# Designing a minibinder against a cytoplasmic protein

The surface covered by the binder was a patchwork of helices and loops, where hydrophobic side chains lay among arginines and lysines. It belonged to a target identified only as a cytoplasmic protein, possibly a single domain of it.

The target sequence: MRDLDAVFAALAKSTFRRRFALGMREGRYLREKGVETVIAQAHVLIGKRLAPEVPANDGKQTPFRGHPVFIAQHATATCCRACLAKWHGIAAGKTLDEAERRHVVDAIERWLRAQPLPMASAPAHENPQRELPF

The starting minibinder, 83 residues long: KLRFHLRKVSEDEEVEVPEEVRSFDPNNEESMRSFYDYLERRFGEDGDLPGLPTFEDFKENIKNGWVLFFIDDILYEVTVKDE

Modelled complex:
Amino acid sequence: MRDLDAVFAALAKSTFRRRFALGMREGRYLREKGVETVIAQAHVLIGKRLAPEVPANDGKQTPFRGHPVFIAQHATATCCRACLAKWHGIAAGKTLDEAERRHVVDAIERWLRAQPLPMASAPAHENPQRELPF
Amino acid sequence: KLRFHLRKVSEDEEVEVPEEVRSFDPNNEESMRSFYDYLERRFGEDGDLPGLPTFEDFKENIKNGWVLFFIDDILYEVTVKDE
């Protein structure tokens, strides 16, 4: 298993991996739910969909949109077992152990915490009652 | 006959779906709309930002064979199976 600092140094050199960024909807979700909640969700997702020796969704692509963890998985090359082997030195063909699961979620967390949060909801002025000083 | 299935992945549990929204027709967007509207009714009532994908993301993800979403810390999965 590669050191996480070394992995991020390698990811910084990849034009493909550098392109991933939170969209408006994923950024709003992260801001409003909080990073701690989203990391708890990442533990569940990784444990159920990535960690098994043969993931139940074998051959299916991690979604590219809809949740901040999905974007983070593509950005950190934690989206599939082949990517884990190539980028993180985590062999395919066995269930991830606790240290490997923690490493994967740590990569996701590090990426998420480094993201600039987008502006507040696009309809930031959508509640007139709250905007009226009187 | 193709049908929607909803599962709590976190708890390894199938969730019963009303018969009137279970049918999936790949040639008719209305079947996807009907099921999605059911998800909104079931999971979208609190006024918080729901974990549900948009309908456009739902359509794209279901074509790839599954939809994943969180409601709080519970991971749900939607699949389509031939019954």
């Amino acid at each position: 298993m590669r050191d996480l600092d070394a992995v991020f140094a390698a990811l910084a050199k990849s034009t493909f991996r550098r392109r991933f960024a939170l969209g408006m909807r994923e950024g709003r979700y992260l801001r409003e739910k909080g990073v701690e909640t989203v990391i708890a969700q990442a533990h569940v997702l990784i444990g159920k969909r990535l960690a098994p020796e043969v993931p139940a969704n074998d051959g299916k692509q991690t979604p590219f949109r809809g949740h901040p963890v999905f974007i983070a998985q593509h950005a950190t090359a934690t989206c599939c077992r082949a990517c884990l082997a190539k980028w993180h030195g985590i062999a395919a063909g066995k269930t991830l152990d606790e240290a490997e699961r923690r490493h994967v979620v740590d990569a996701i967390e590090r990426w998420l915490r480094a993201q600039p949060l987008p502006m507040a909801s696009a309809p930031a002025h959508e509640n007139p009652q709250r905007e009226l000083p009187f | 006959k193709l049908r929607f299935h909803l599962r709590k992945v976190s708890e390894d549990e199938e969730v019963e779906v009303p018969e009137e929204v279970r049918s999936f027709d790949p040639n008719n967007e209305e079947s996807m709309r009907s099921f999605y509207d059911y998800l909104e009714r079931r999971f979208g009532e609190d006024g918080d930002l729901p974990g549900l994908p948009t309908f456009e993301d739902f359509k794209e993800n279901i074509k790839n064979g599954w939809v994943l979403f969180f409601i709080d810390d519970i991971l749900y999965e939607v699949t389509v199976k031939d019954e």

Every complex here was modeled, and every binding outcome was predicted from those models rather than measured. At each step, a script made mutations in the running best, initially the starting design.

## The contact loops and central strands

Step 1, Leu49Asp/Thr54Trp/Trp66Tyr, was predicted to impair binding. All three positions lay in binder loops. Leu49 had rested against target Arg28 and Tyr29, Thr54 against target Arg25, and Trp66 against target Arg49, Asn57 and Lys60. The variant could not be placed reliably on the target, and the added charge, the added bulk or the smaller ring could each have been responsible.

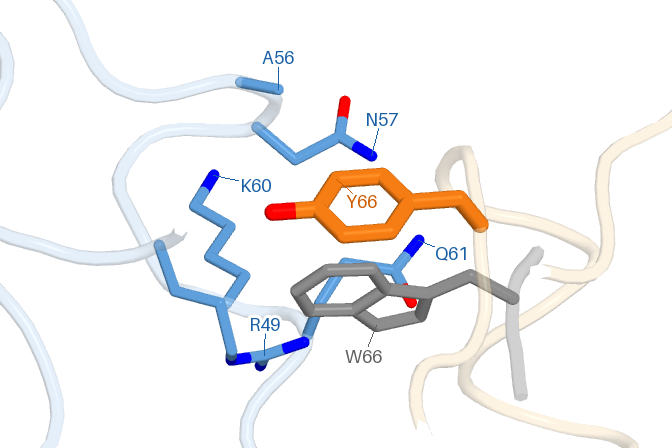
Trp66Tyr, with the old side chain in gray, the new one in orange, and target residues including Arg49, Asn57 and Lys60 in blue. The close-ups each come from a single predicted structure, whose polar contacts are dashed; the text goes by what most predictions agree on, which may be fewer bonds.

Step 2, Trp66Tyr/Phe70Leu, badly underperformed the start in silico. The binder's Phe70, on strand 3, had nestled against target Gln41, Val44 and His67. No dependable binding mode emerged, perhaps because shrinking both aromatic residues removed too much packing surface.

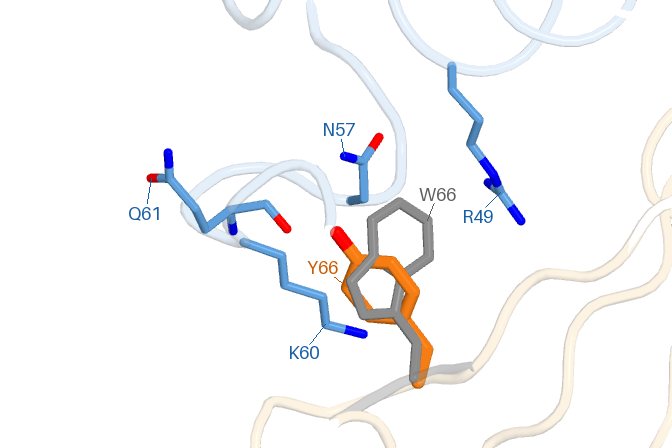
Trp66Tyr, overlaid on the earlier design's pose, with target Arg49, Asn57, Lys60 and Gln61.

In step 3, Lys1Met/Glu16Asn/Ile74Glu was predicted to be harmless, but brought no gain and was not kept. Neither the two loop positions nor position 74 on strand 4 touched the target consistently, before or after, which may explain why they tolerated changes in charge.

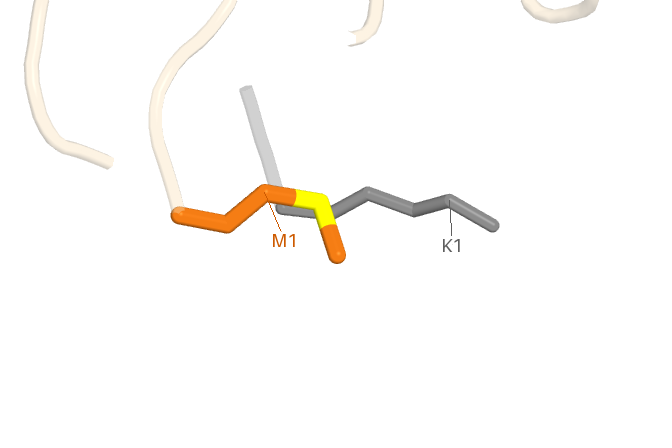
Lys1Met, with no target residue close enough to draw.

Step 4, Leu49Asn/Leu75Phe/Glu77Gln, was predicted to be very harmful. On binder strand 4, Leu75 had lain against target Leu45, while Glu77 had formed a salt bridge with target Arg49. Glutamine cannot supply that negative charge, phenylalanine needs more room, and asparagine made a hydrophobic loop contact polar. Without a trustworthy model of the complex, these possible causes could not be separated.

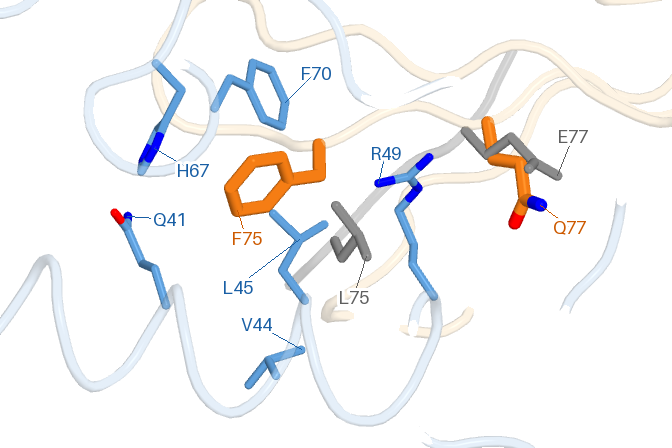
Leu75Phe/Glu77Gln, with target residues including Val44, Leu45 and Arg49.

Leu68Ile/Asp72Gly, in step 5, underperformed in silico. Binder Leu68, on strand 3, had met the target's Phe70, and the loop residue Asp72 had made a backbone hydrogen bond to target Gln41. The variant's placement was uncertain. Isoleucine branches closer to the backbone and may have fitted less well, while glycine may have loosened the loop.

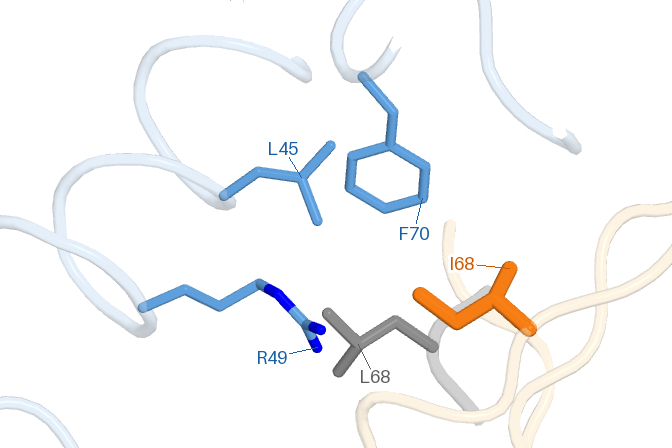
Leu68Ile, with target Leu45, Arg49 and Phe70.

Step 6, Trp66Arg/Leu68Ile, was predicted to impair binding severely. Again no convincing complex formed. Arginine brought a positive charge to a site beside target Arg49 and Lys60, so repulsion plausibly added to any cost of the isoleucine. The starting design remained the running best.

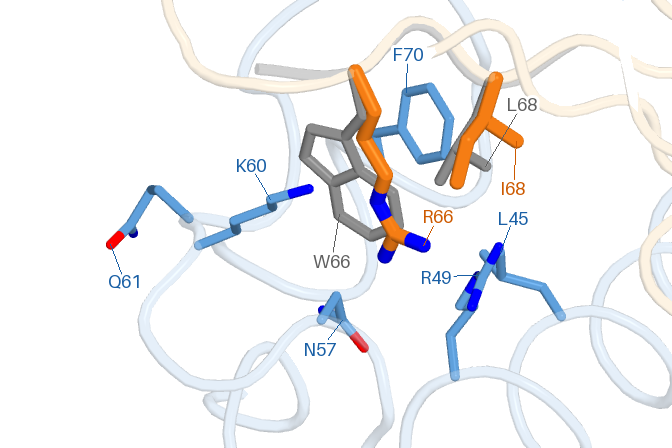
Trp66Arg/Leu68Ile, overlaid on the earlier design's pose, with target residues including Arg49, Lys60 and Phe70.

## The strand beside target Arg49 and the scaffold behind it

Step 7, Arg7Tyr/Glu83Gln, was predicted to improve binding and became the running best. On binder strand 1, Arg7 had held its positive charge close to target Arg49. The tyrosine made no lasting contact, and neither residue at terminal position 83 did. Elsewhere, binder Asp12 gained a salt bridge with target Lys48. Relief of repulsion was a reasonable explanation, although neither mutation was tested alone.

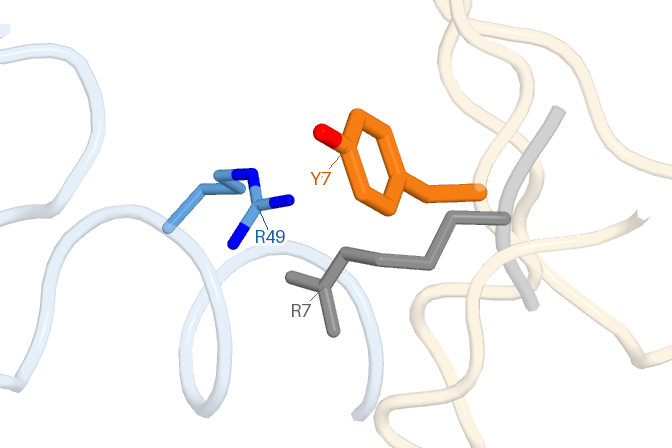
Arg7Tyr, with target Arg49.

In step 8, Phe24Lys/Glu40Arg/Ile71Val outperformed that design in silico and was carried forward. These positions, in a loop, helix 1 and strand 3 respectively, had no persistent target contact in either version. Binder Leu49 even lost its packing against target Tyr29, so the contacts did not explain the gain.

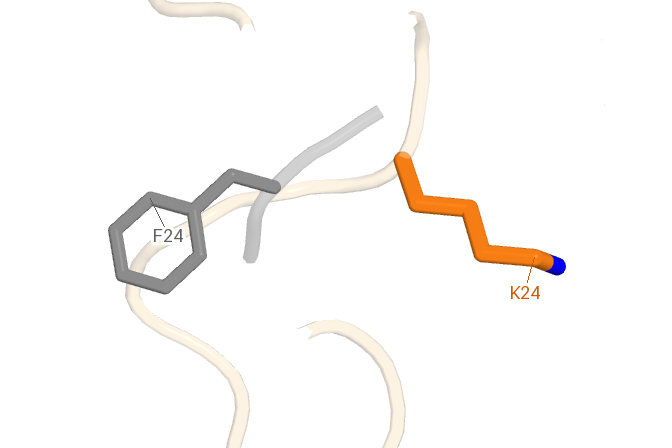
Phe24Lys, with no target residue near enough to show.

## The hydrophobic patch and its charged rim

For step 9, Asp12Thr/Leu68Glu, the prediction was a large loss of binding. Threonine removed the charge on binder strand 2 that had paired with target Lys48. Glutamate put a carboxylate where binder Leu68 had fitted against target Pro63 and Phe70. The variant found no reliable position, consistent with a lost salt bridge, the cost of burying a charge against nonpolar rings, or both.

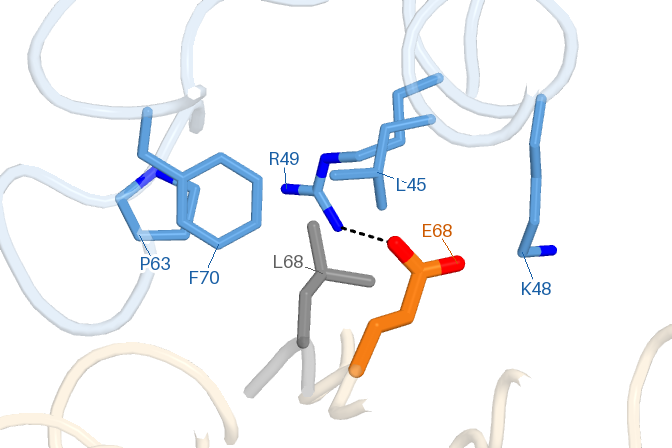
Leu68Glu, with target residues including Leu45, Pro63 and Phe70.

Step 10, Asp46Asn/Ile74Leu, was predicted to be harmful. Neither the loop site nor the strand 4 site engaged the target steadily, before or after. Binder Phe70 gained contact with target Leu45, but binder Val9 and Trp66 lost their packing against target Arg49, as did binder Asn61 against target Pro63. The effect appeared to be indirect.

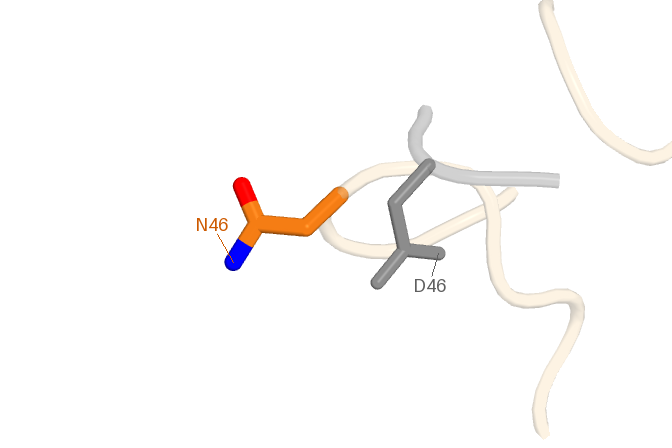
Asp46Asn, with no target residue within drawing range.

Asp12Glu/Pro50Glu/Asp57Arg, in step 11, fell far behind the running best in silico. The binder's loop residue Pro50 had only grazed target Arg25 and Tyr29, and Asp57 on helix 2 had leaned against target Arg65. The new contacts could not be established. Arginine may have repelled target Arg65, losing proline may have relaxed the loop, and the longer acid at position 12 may have suited target Lys48 less well.

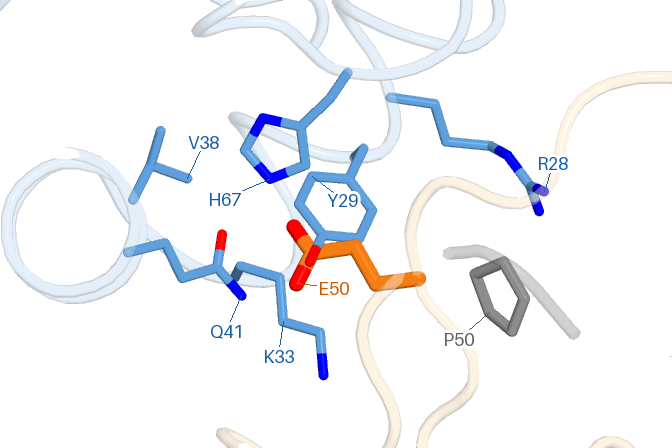
Pro50Glu, overlaid on the earlier design's pose, with target residues including Arg28 and Tyr29.

Step 12, Trp66Gln/Ile74Leu, was predicted to be helpful, and it replaced the step 8 design as the running best. Binder Trp66 had been lying against target Arg49, Asn57 and Pro63 and hydrogen bonding to the backbone of target Gln61. Glutamine kept that bond, added one to target Arg49 and settled against target Lys60. Nearby, binder Glu77 gained a salt bridge with target Lys60, and binder Leu75 reached target Arg49 as binder Val9 let go of it.

A flexible, neutral amide can both donate and accept hydrogen bonds, so it may have suited this basic site better than a ring or an arginine. Position 74 still made no steady contact, though a contribution from its leucine could not be excluded.

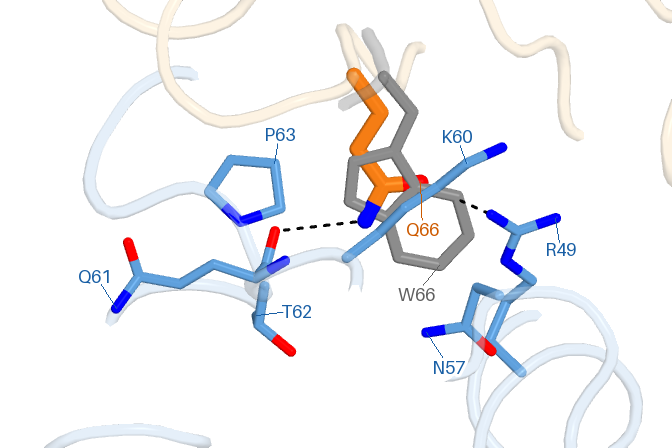
Trp66Gln, with target residues including Arg49, Lys60 and Gln61.

## The edge along target Arg25 and Arg65

Step 13, Arg22Ala/Glu45Lys, underperformed the running best in silico. Both loop positions stayed out of regular contact with the target, yet the interface shifted. Binder Leu52 lost its backbone hydrogen bond to target Arg25, and binder Asn61 lost its bond to the backbone of target Arg65. In exchange, binder Gly51 bonded backbone to backbone with target Gly66, binder Pro53 met target Arg25, and binder Asp57 went from packing against target Arg65 to a salt bridge with it. The new contacts apparently did not compensate.

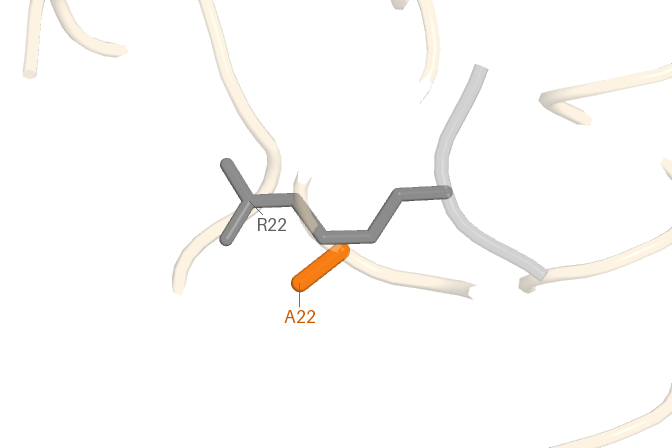
Arg22Ala, with no target residue close enough to appear.

Val15Ile/Glu45Lys, in step 14, was predicted to impair binding. These loop sites also lacked stable target contacts, and the same interactions came and went as in step 13. That pointed to the shared Glu45Lys, perhaps through its charge reversal opposite a basic surface, although it was never tried alone.

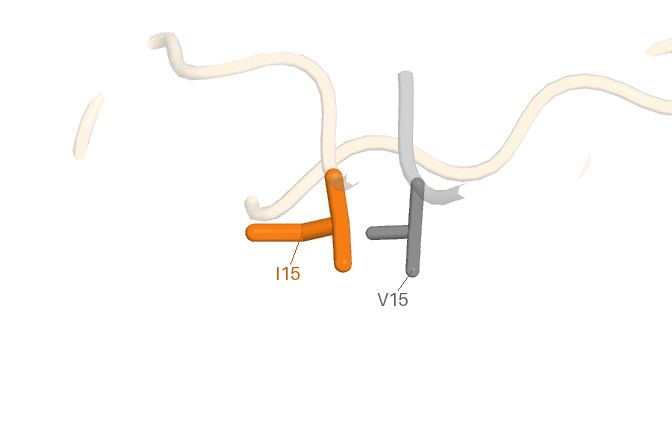
Val15Ile, with no target residue near enough to draw.

## The sheet face and its flanking loops

Step 15, Thr54Glu/Leu68Trp, was predicted to be strongly harmful. Binder Thr54 had touched target Arg25, and binder Leu68 had sat against target Pro63 and Phe70. No credible arrangement was found for the variant. An acid near arginine might look attractive, but it may have fitted poorly, or tryptophan may have been too large for the leucine's place.

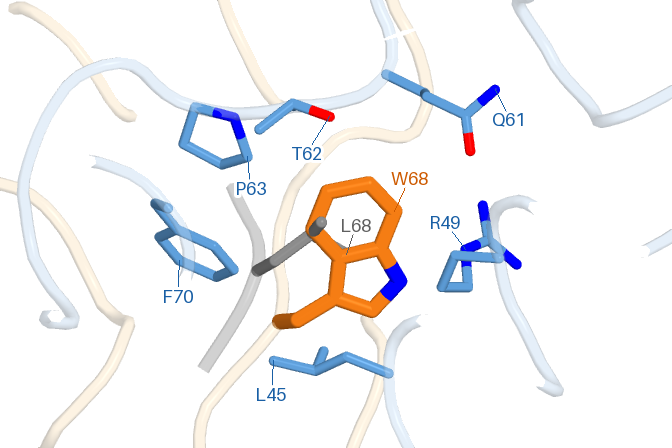
Leu68Trp, with target residues including Leu45, Pro63 and Phe70.

In step 16, Phe4Met/Glu11Lys/Asn28Asp underperformed by a wide margin in silico. None of these sites, on strand 1 and in loops, held a target contact before or after. Although binder Phe70 picked up target Leu45, the salt bridges from binder Asp12 to target Lys48 and from binder Glu77 to target Lys60 disappeared, as did binder Leu52's bond to target Arg25. A lysine next to Asp12, or altered packing within the binder, might have been the cause.

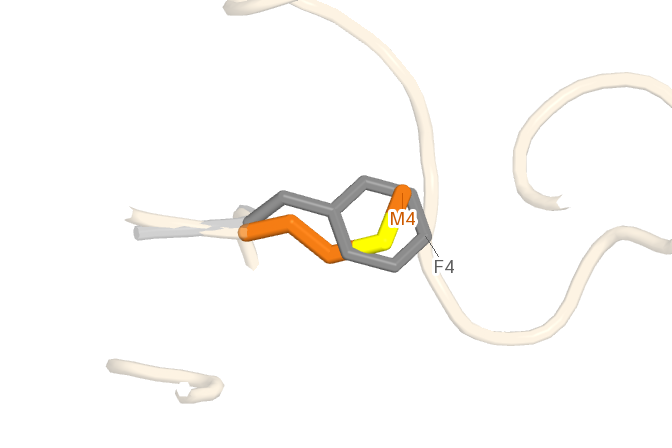
Phe4Met, with no target residue close enough to show.

## The whole interface

The step 12 design was the overall best, and it far outperformed the start in silico. It carried Arg7Tyr/Phe24Lys/Glu40Arg/Trp66Gln/Ile71Val/Ile74Leu/Glu83Gln, and its interface was modeled with confidence.

Its sequence: KLRFHLYKVSEDEEVEVPEEVRSKDPNNEESMRSFYDYLRRRFGEDGDLPGLPTFEDFKENIKNGQVLFFVDDLLYEVTVKDQ

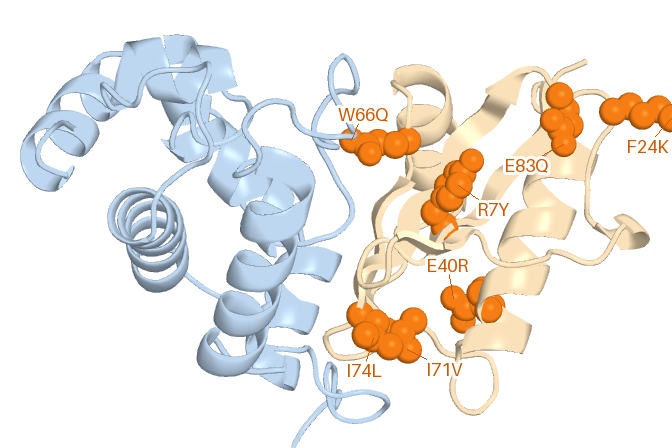
The whole final complex, with the target in pale blue, the binder in pale orange and the side chains that differ from the start as orange spheres.

So what did this target want? The predictions favored a hydrophobic center on the binder's strands: Leu68 against target Pro63 and Phe70, an aromatic Phe70 against target Gln41, Val44 and His67, and Leu75 against target Leu45 and Arg49.

Around that center, they favored acids at binder positions 12 and 77, facing target Lys48, Arg49 and Lys60, and a neutral hydrogen-bonding side chain at 66. At the edges, binder Leu52 and Thr54 held target Arg25, binder Asp57 and Asn61 held target Arg65, and binder Asp72 held target Gln41.

The predictions argued against positive charge at binder positions 7, 45, 57 and 66, and against replacing Leu68 with a beta-branched, charged or much larger residue. Because the mutations always came in groups, each of these preferences remained an inference. Sites without direct contact also moved the predictions in both directions, so they deserved the same checking as the interface itself.